# Nanobody variants against the prophage regulatory protein-like protein

The target was the prophage regulatory protein-like protein from Pseudomonadota.

Target sequence: MPENHLRRPAVEAATGLSRSSLYAMMGSGDFPRPIRIGRRAVAWPESAVLAWLADRPSAVPARK

Starting nanobody, numbered sequentially along the chain: DVQLVESGGGLVQPGGSLRLSCAASGFTSSIQNMGWFRQAPGKEREFIGSISLGSGLTFYAVSEKGRFTISRDNSKNTLYLQMNSLRPEDTAVYYCAAWERGPGGGPEFYWGQGTLVTVSS

Structure prediction before any mutation:
């Protein structure tokens, strides 16, 4: 199957991240960066976004 | 404290249906999303779908092909996963997760302990 790609609105829907949080985390290396899919268009591979979600560490109760 | 407890797993025959429940407690207003994931033996955990607690909008991995439906009871802190047309490859531990906006470091995730679903004749 060809890799599905997500534009920013779909990434926000899947992750719950705001636009500003998404870009801040990309800048700090905490979220995958998109790839160019056209002259003025970028998108994220779905697999990268969903793996990021699935790999999130649990918030530990012993830490505030 | 945020706590998530999955239930409803068990043995089911191929082609069958099963509904999983995730009882949530300790949620603050900062919890924005919940979702379902699964991990088959020897494989990495994979995303199934998520729901926004504010808007009710859902998002599903394209690979799920419409066999699974996420819903939430607004009067309860309970998330559901309706699974239809089950196949042996759906055998996995199914996890509920919830996440909130964390201070400056991105979202904080809370995971349940999982419920086992076995699809076998």
């Amino acid at each position: 199957m060809p890799e599905n790609h997500l534009r920013r609105p779909a990434v926000e829907a899947a992750t719950g991240l705001s636009r500003s949080s998404l870009y801040a985390m990309m800048g700090s290396g905490d979220f995958p960066r998109p790839i160019r899919i056209g002259r003025r268009a970028v998108a994220w591979p779905e697999s990268a976004v969903l793996a990021w979600l699935a790999d999130r560490p649990s918030a530990v109760p012993a830490r505030k | 404290d945020v706590q998530l407890v999955e239930s409803g797993g068990g043995l089911v025959q191929p082609g069958g249906s099963l509904r999983l429940s995730c009882a949530a407690s300790g949620f603050t207003s900062s919890i924005q999303n919940m979702g379902w994931f699964r991990q088959a033996p020897g494989k990495e955990r994979e995303f199934i779908g998520s729901i926004s607690l504010g808007s009710g909008l859902t998002f599903y991995a394209v690979s799920e092909k419409g066999r699974f439906t996420i819903s939430r009871d607004n009067s309860k802190n309970t998330l559901y996963l309706q699974m239809n047309s089950l196949r042996p490859e759906d055998t996995a531990v199914y996890y509920c997760a919830a996440w909130e906006r964390g201070p400056g470091g991105g979202p904080e995730f809370y995971w349940g302990q999982g419920t086992l679903v076995t699809v076998s004749s």

Every structure and change in binding described here was predicted by computer rather than measured.

## F59K and E108V

After F59K and E108V, the predicted interface was less stable. In the starting binder, F59 in CDR2 rested against target L6 and A14, while E108 in CDR3 grazed target A59. The mutant had no reliable pose. A charged lysine may suit that nonpolar patch poorly, though either swap could have been responsible. The start remained the parent, the best design so far.

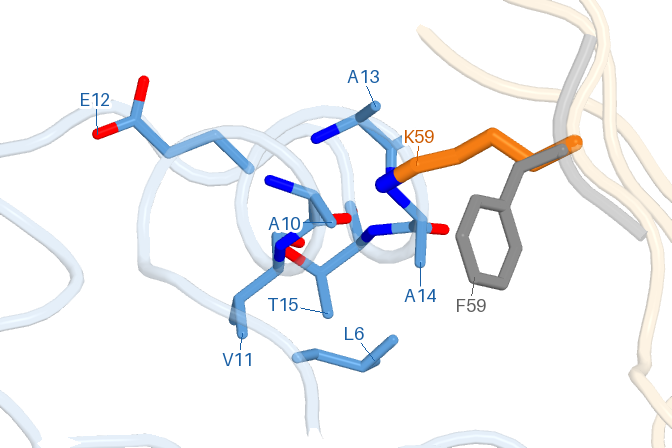
F59K overlaid on the parent's pose near target L6 and A14, with the old side chain gray, the new one orange and target residues blue. Throughout, dashed lines are the polar contacts of just the one model drawn; the description keeps to bonds found in a majority of the models.

## N33D and W99Q

Given N33D and W99Q, the binder was expected to bind far worse. Its W99 had lain against target T15 and L53 and hydrogen-bonded to the T15 backbone, whereas N33 in CDR1 only brushed the target. Glutamine can donate a hydrogen bond but lacks tryptophan's broad ring, one possible reason the mutant could not be placed confidently.

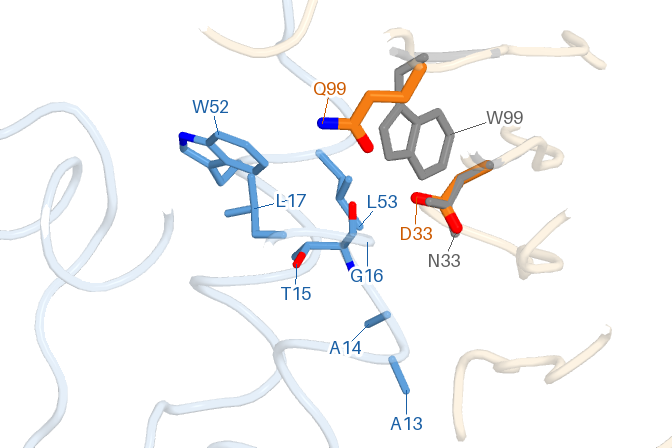
W99Q and N33D on the parent's pose, near target T15, G16 and L53.

## W99L

In the model, W99L rendered the binder much less sticky toward the target, with no dependable pose. This swap isolated the CDR3 tryptophan. Hydrophobicity alone was apparently insufficient: leucine is smaller, and its side chain cannot hydrogen-bond to the backbone of target T15.

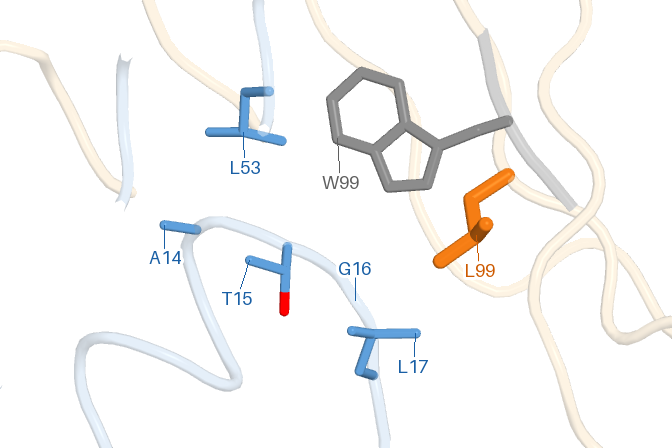
W99L beside target T15 and L53.

## E100P

For E100P, the computed verdict was beneficial, and this mutant became the parent. Neither glutamate nor proline made steady contact with the target here. Elsewhere, binder L57 gained contact with target A13, and binder E108 settled against target P57 and A59. Proline restricts the backbone, so it may have helped by shaping CDR3.

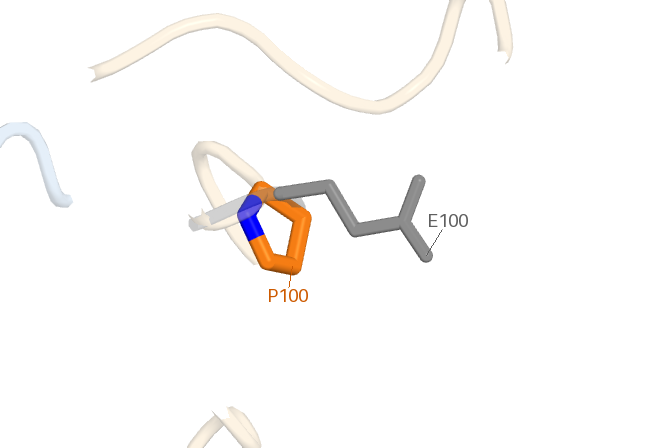
E100P, with no target residue close enough to be drawn.

## P107L and F109A

Relative to the parent, P107L and F109A made the predicted interaction far weaker. Binder P107 had nestled against target L17, M25 and W52. Binder F109 had packed against target L53 and R56 while forming backbone hydrogen bonds with target P57 and A59. No convincing pose emerged, perhaps because alanine left the ring's space empty, although the two swaps were not separated.

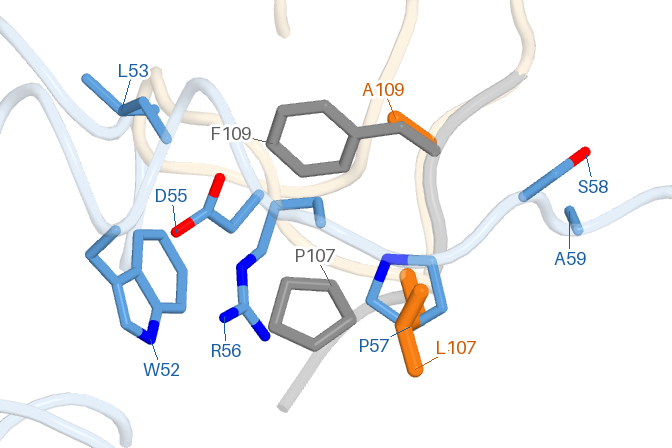
F109A and P107L on the parent's pose, near target W52, L53 and R56.

## F59M and Y110T

Computationally, the binder carrying F59M and Y110T bound very unfavorably compared with the parent. Its F59 had covered target L6, A13 and A14, and its Y110 had lain against target A59 and V60. Losing both aromatic faces probably cost nonpolar packing, but the mutant's position was too uncertain to tell.

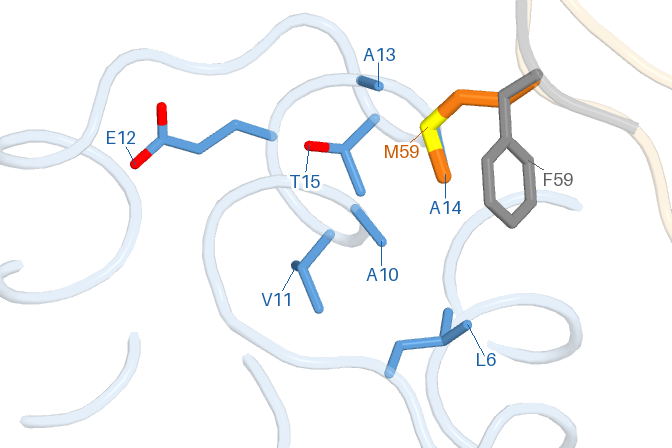
F59M on the parent's pose, near target L6, A13 and A14.

## S50I

The modelled interface after S50I was far less stable, and no trustworthy pose remained. In the parent, this small CDR2 serine hydrogen-bonded to the backbone of target A13 and A14. Isoleucine has no hydroxyl, and its branched bulk may also have crowded the target helix.

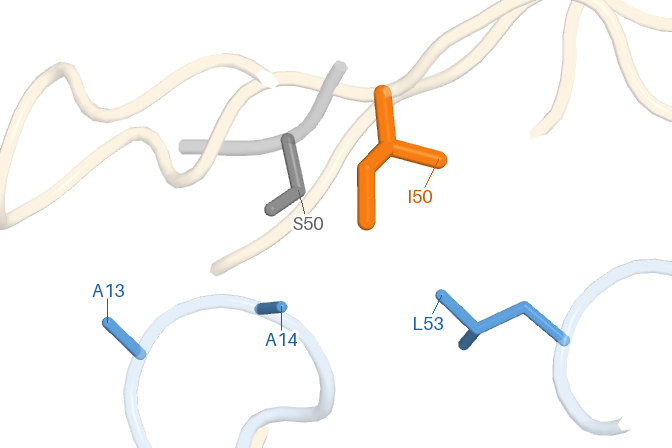
S50I beside target A13, A14 and L53.

## F59I and P100M

With F59I and P100M, the binder was predicted to bind worse. Its I59 kept contact with target A14 but no longer reached L6 or A13, and its M100, like the proline, had no steady partner.

Binder L57 lost contact with target A13, and hydrogen bonds from binder S50 to target A14 and binder V62 to target E46 disappeared. New ones linked binder N33, W99 and G105 to target A13, A14 and S21, respectively, but apparently did not compensate.

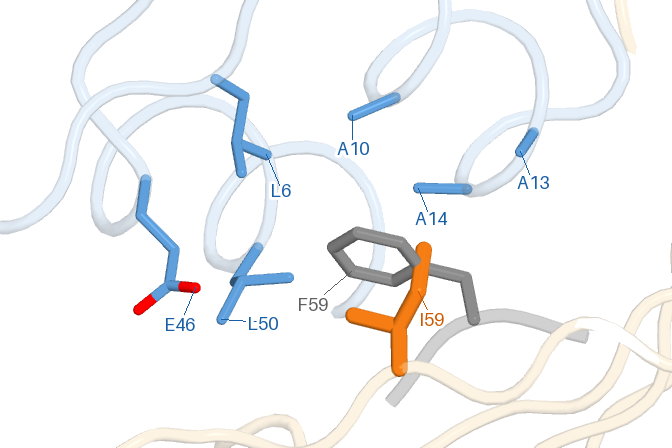
F59I near target L6, A10, A13 and A14.

## G106I and P107L

G106I and P107L made the modelled binder stickier toward the target, and both joined E100P in the parent. Binder G106 had skimmed target M25, whereas I106 lightly touched D30 and P57. Binder L107 kept proline's contacts with target L17 and W52 but lost M25. Leucine may fit that hydrophobic surface better, though the contacts did not clearly explain the gain or single out either swap.

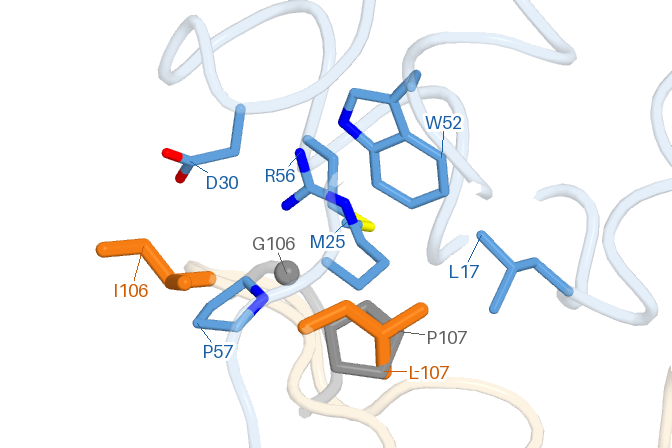
P107L and G106I among target L17, M25, D30, W52 and P57.

## W99S and P103L

The prediction for W99S with P103L came back as strongly detrimental, without a credible pose. Binder P103 had only grazed target S21, while binder W99 supplied packing and a hydrogen bond at target T15. Serine is probably too short to do the same, consistent with the earlier tryptophan replacements, though P103L may have contributed.

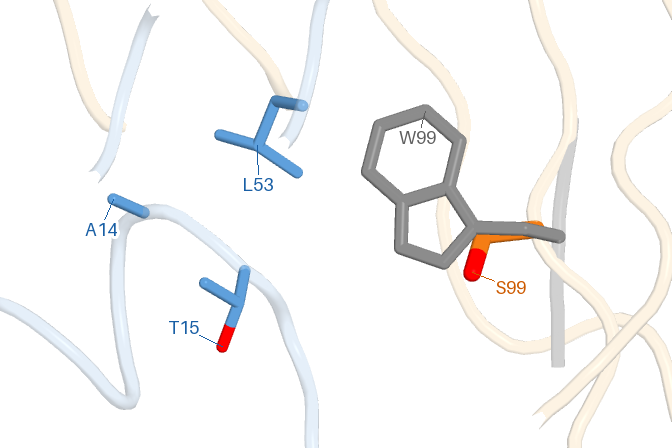
W99S on the parent's pose, near target A14, T15 and L53.

## F59N and Y110A

Compared with the parent, F59N and Y110A left the computed interaction much weaker. The binder's rings had covered target L6, A13 and A14 at one patch, and A59 and V60 at another. Polar asparagine and tiny alanine seemed poor substitutes on such nonpolar surfaces, although their own contacts could not be established.

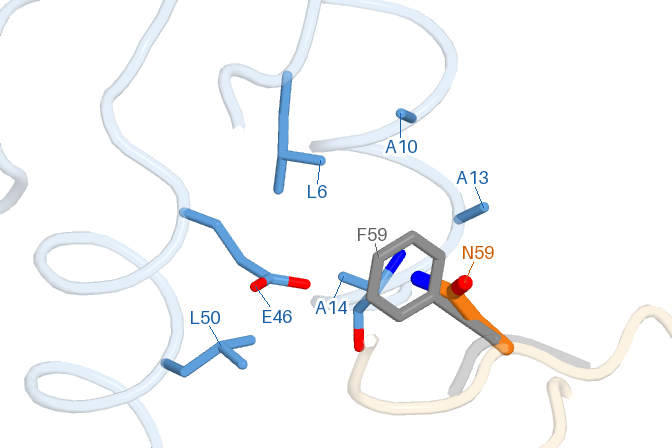
F59N on the parent's pose, near target L6, A13 and A14.

## E108L and F109A

The mutant carrying E108L and F109A was predicted to bind far less favorably than the parent. Binder E108 had leaned on target P57 and A59, the same residues whose backbones paired with binder F109. Alanine can still form backbone bonds, so the lack of a settled pose suggested that the ring might hold this stretch in register. A cost from E108L remained possible too.

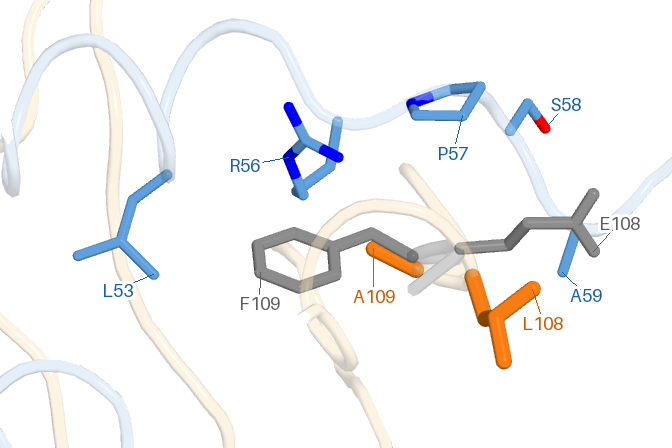
F109A and E108L on the parent's pose, near target L53, R56, P57 and A59.

## L107Y and F109Y

After L107Y and F109Y, the computed interface was much less stable and its geometry uncertain. Binder L107 had sat against target L17 and W52, and binder F109 against target L53 and R56. Tyrosine added considerable bulk at the first site and a hydroxyl at both, which these snug contacts may not have accommodated.

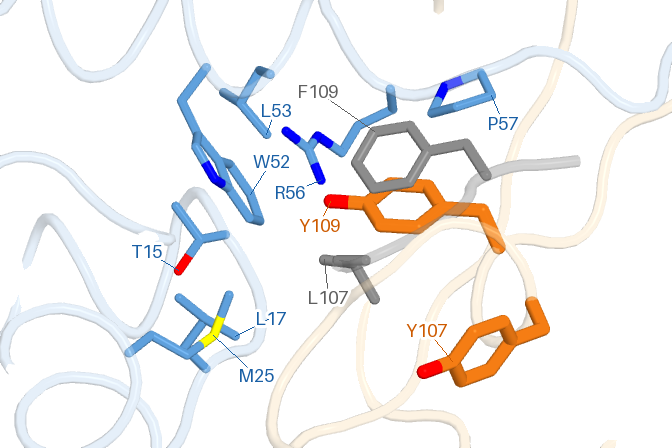
F109Y and L107Y among target L17, W52, L53 and R56.

## R101Q

Given R101Q, the binder was expected to bind about as well as before, and the swap was not kept. Binder R101 had packed against target S18 and shared a backbone hydrogen bond with it. Glutamine only brushed target G16, L17 and S18, but binder I106 gained packing against target P57, possibly offsetting the loss.

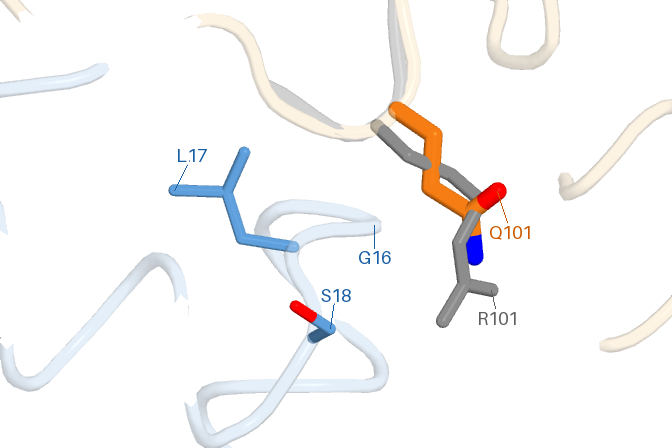
R101Q beside target G16, L17 and S18.

## F59M and R101Y

In the prediction, F59M and R101Y rendered the binder far less sticky, with no clear docking position. Flexible methionine replaced the flat ring over target L6, A13 and A14, and tyrosine replaced the arginine beside target S18. Since binder position 101 had tolerated glutamine, F59M was the likelier cause, though tyrosine might have behaved differently.

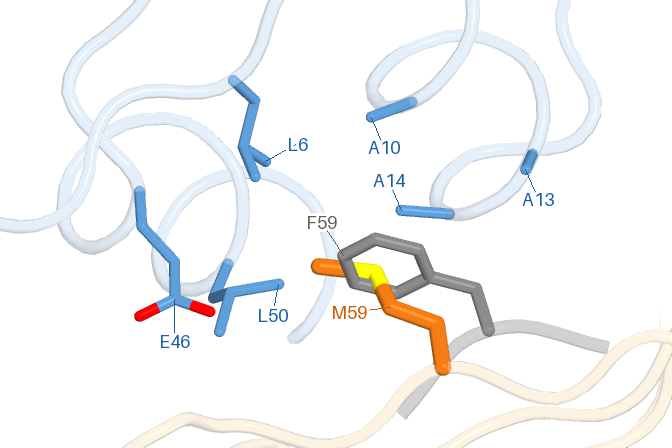
F59M near target L6, A13 and A14.

## F59I

For F59I alone, the modelled verdict was severely detrimental, and the mutant could not be placed reliably. This isolated the binder's phenylalanine: a branched hydrophobic side chain seemingly could not span target L6, A13 and A14 as the ring did. The same swap had cost less alongside P100M in an earlier parent, suggesting that context mattered.

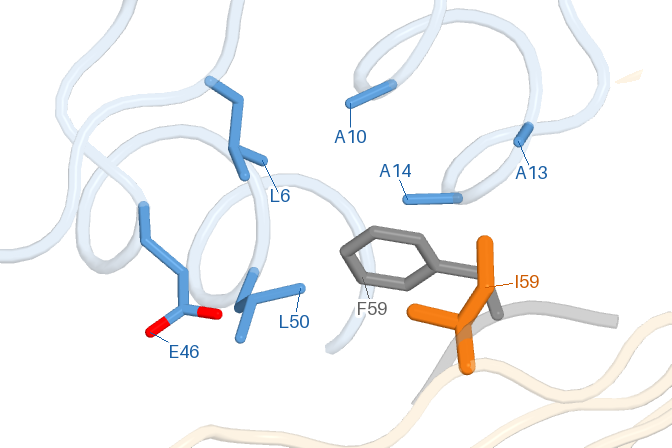
F59I beside target L6, A10, A13 and A14.

## G102F and F109Y

Against the parent, G102F and F109Y made the predicted interaction far weaker, leaving the pose unresolved. Binder G102 had lightly touched target L17 and S21, where phenylalanine might crowd the loop. Alternatively, the new hydroxyl at binder position 109 may have fitted poorly against target L53 and R56.

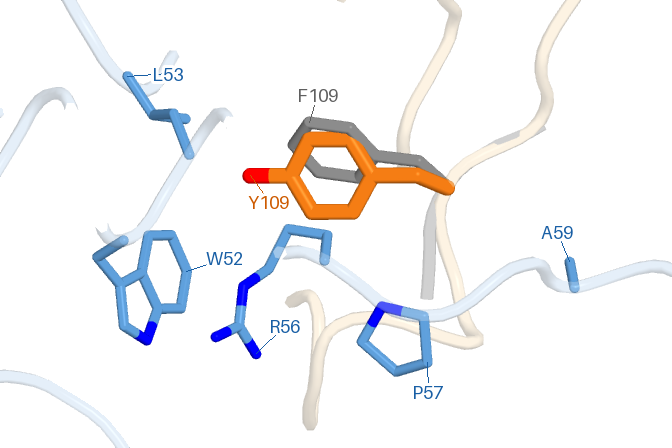
F109Y on the parent's pose, near target W52, L53 and R56.

## G102T and G104S

Computationally, the binder carrying G102T and G104S bound more favorably than the parent, and both swaps were kept. Binder T102 grazed target S18 and S21 instead of L17 and S21, while position 104 still had no steady contact. Binder P103 gained packing against target L17, and binder L107 against target R56. Replacing two flexible glycines may have steadied the loop.

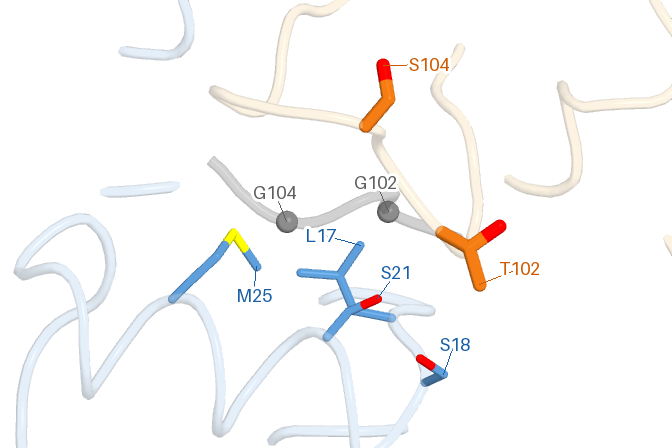
G102T and G104S near target L17, S18, S21 and M25.

## The design with E100P, G102T, G104S, G106I and P107L

The best design overall carried these five CDR3 swaps. It was predicted to bind far better than the start, with a confidently modelled interface.

Final sequence: DVQLVESGGGLVQPGGSLRLSCAASGFTSSIQNMGWFRQAPGKEREFIGSISLGSGLTFYAVSEKGRFTISRDNSKNTLYLQMNSLRPEDTAVYYCAAWPRTPSGILEFYWGQGTLVTVSS

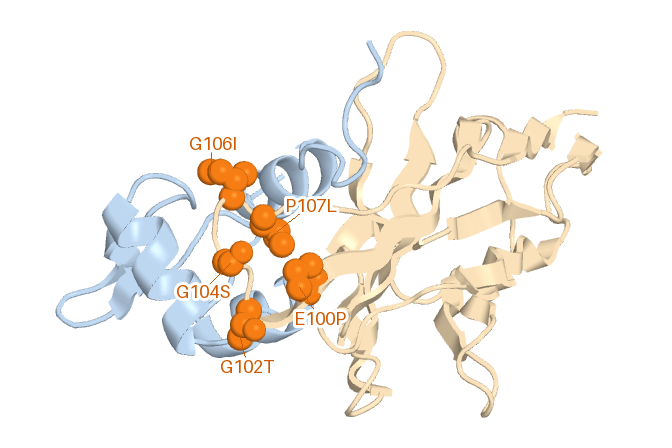
The whole final complex, with the target pale blue, the binder pale orange and side chains that differ from the start as orange spheres.

## What this target wants from a binder

The predictions favored aromatic binder residues on the target's helices: F59 over A10, A13, A14 and nearby L6, and W99 against T15. They also favored small, hydrogen-bonding S50 beside target A14. Single aliphatic replacements at all three positions were very costly.

Paired swaps supported keeping binder F109 against target L53 and R56, and binder Y110 against target A59 and V60. The binder's framework residues F37, R45, F47 and W111 met the target between L50 and S58 but were never varied.

Elsewhere in CDR3, the predictions favored proline at 100, aliphatic side chains at 106 and 107 together, and small polar residues at 102 and 104 together. They argued against shrinking the aromatic anchors, making them more polar, or putting hydrophobic bulk at binder position 50.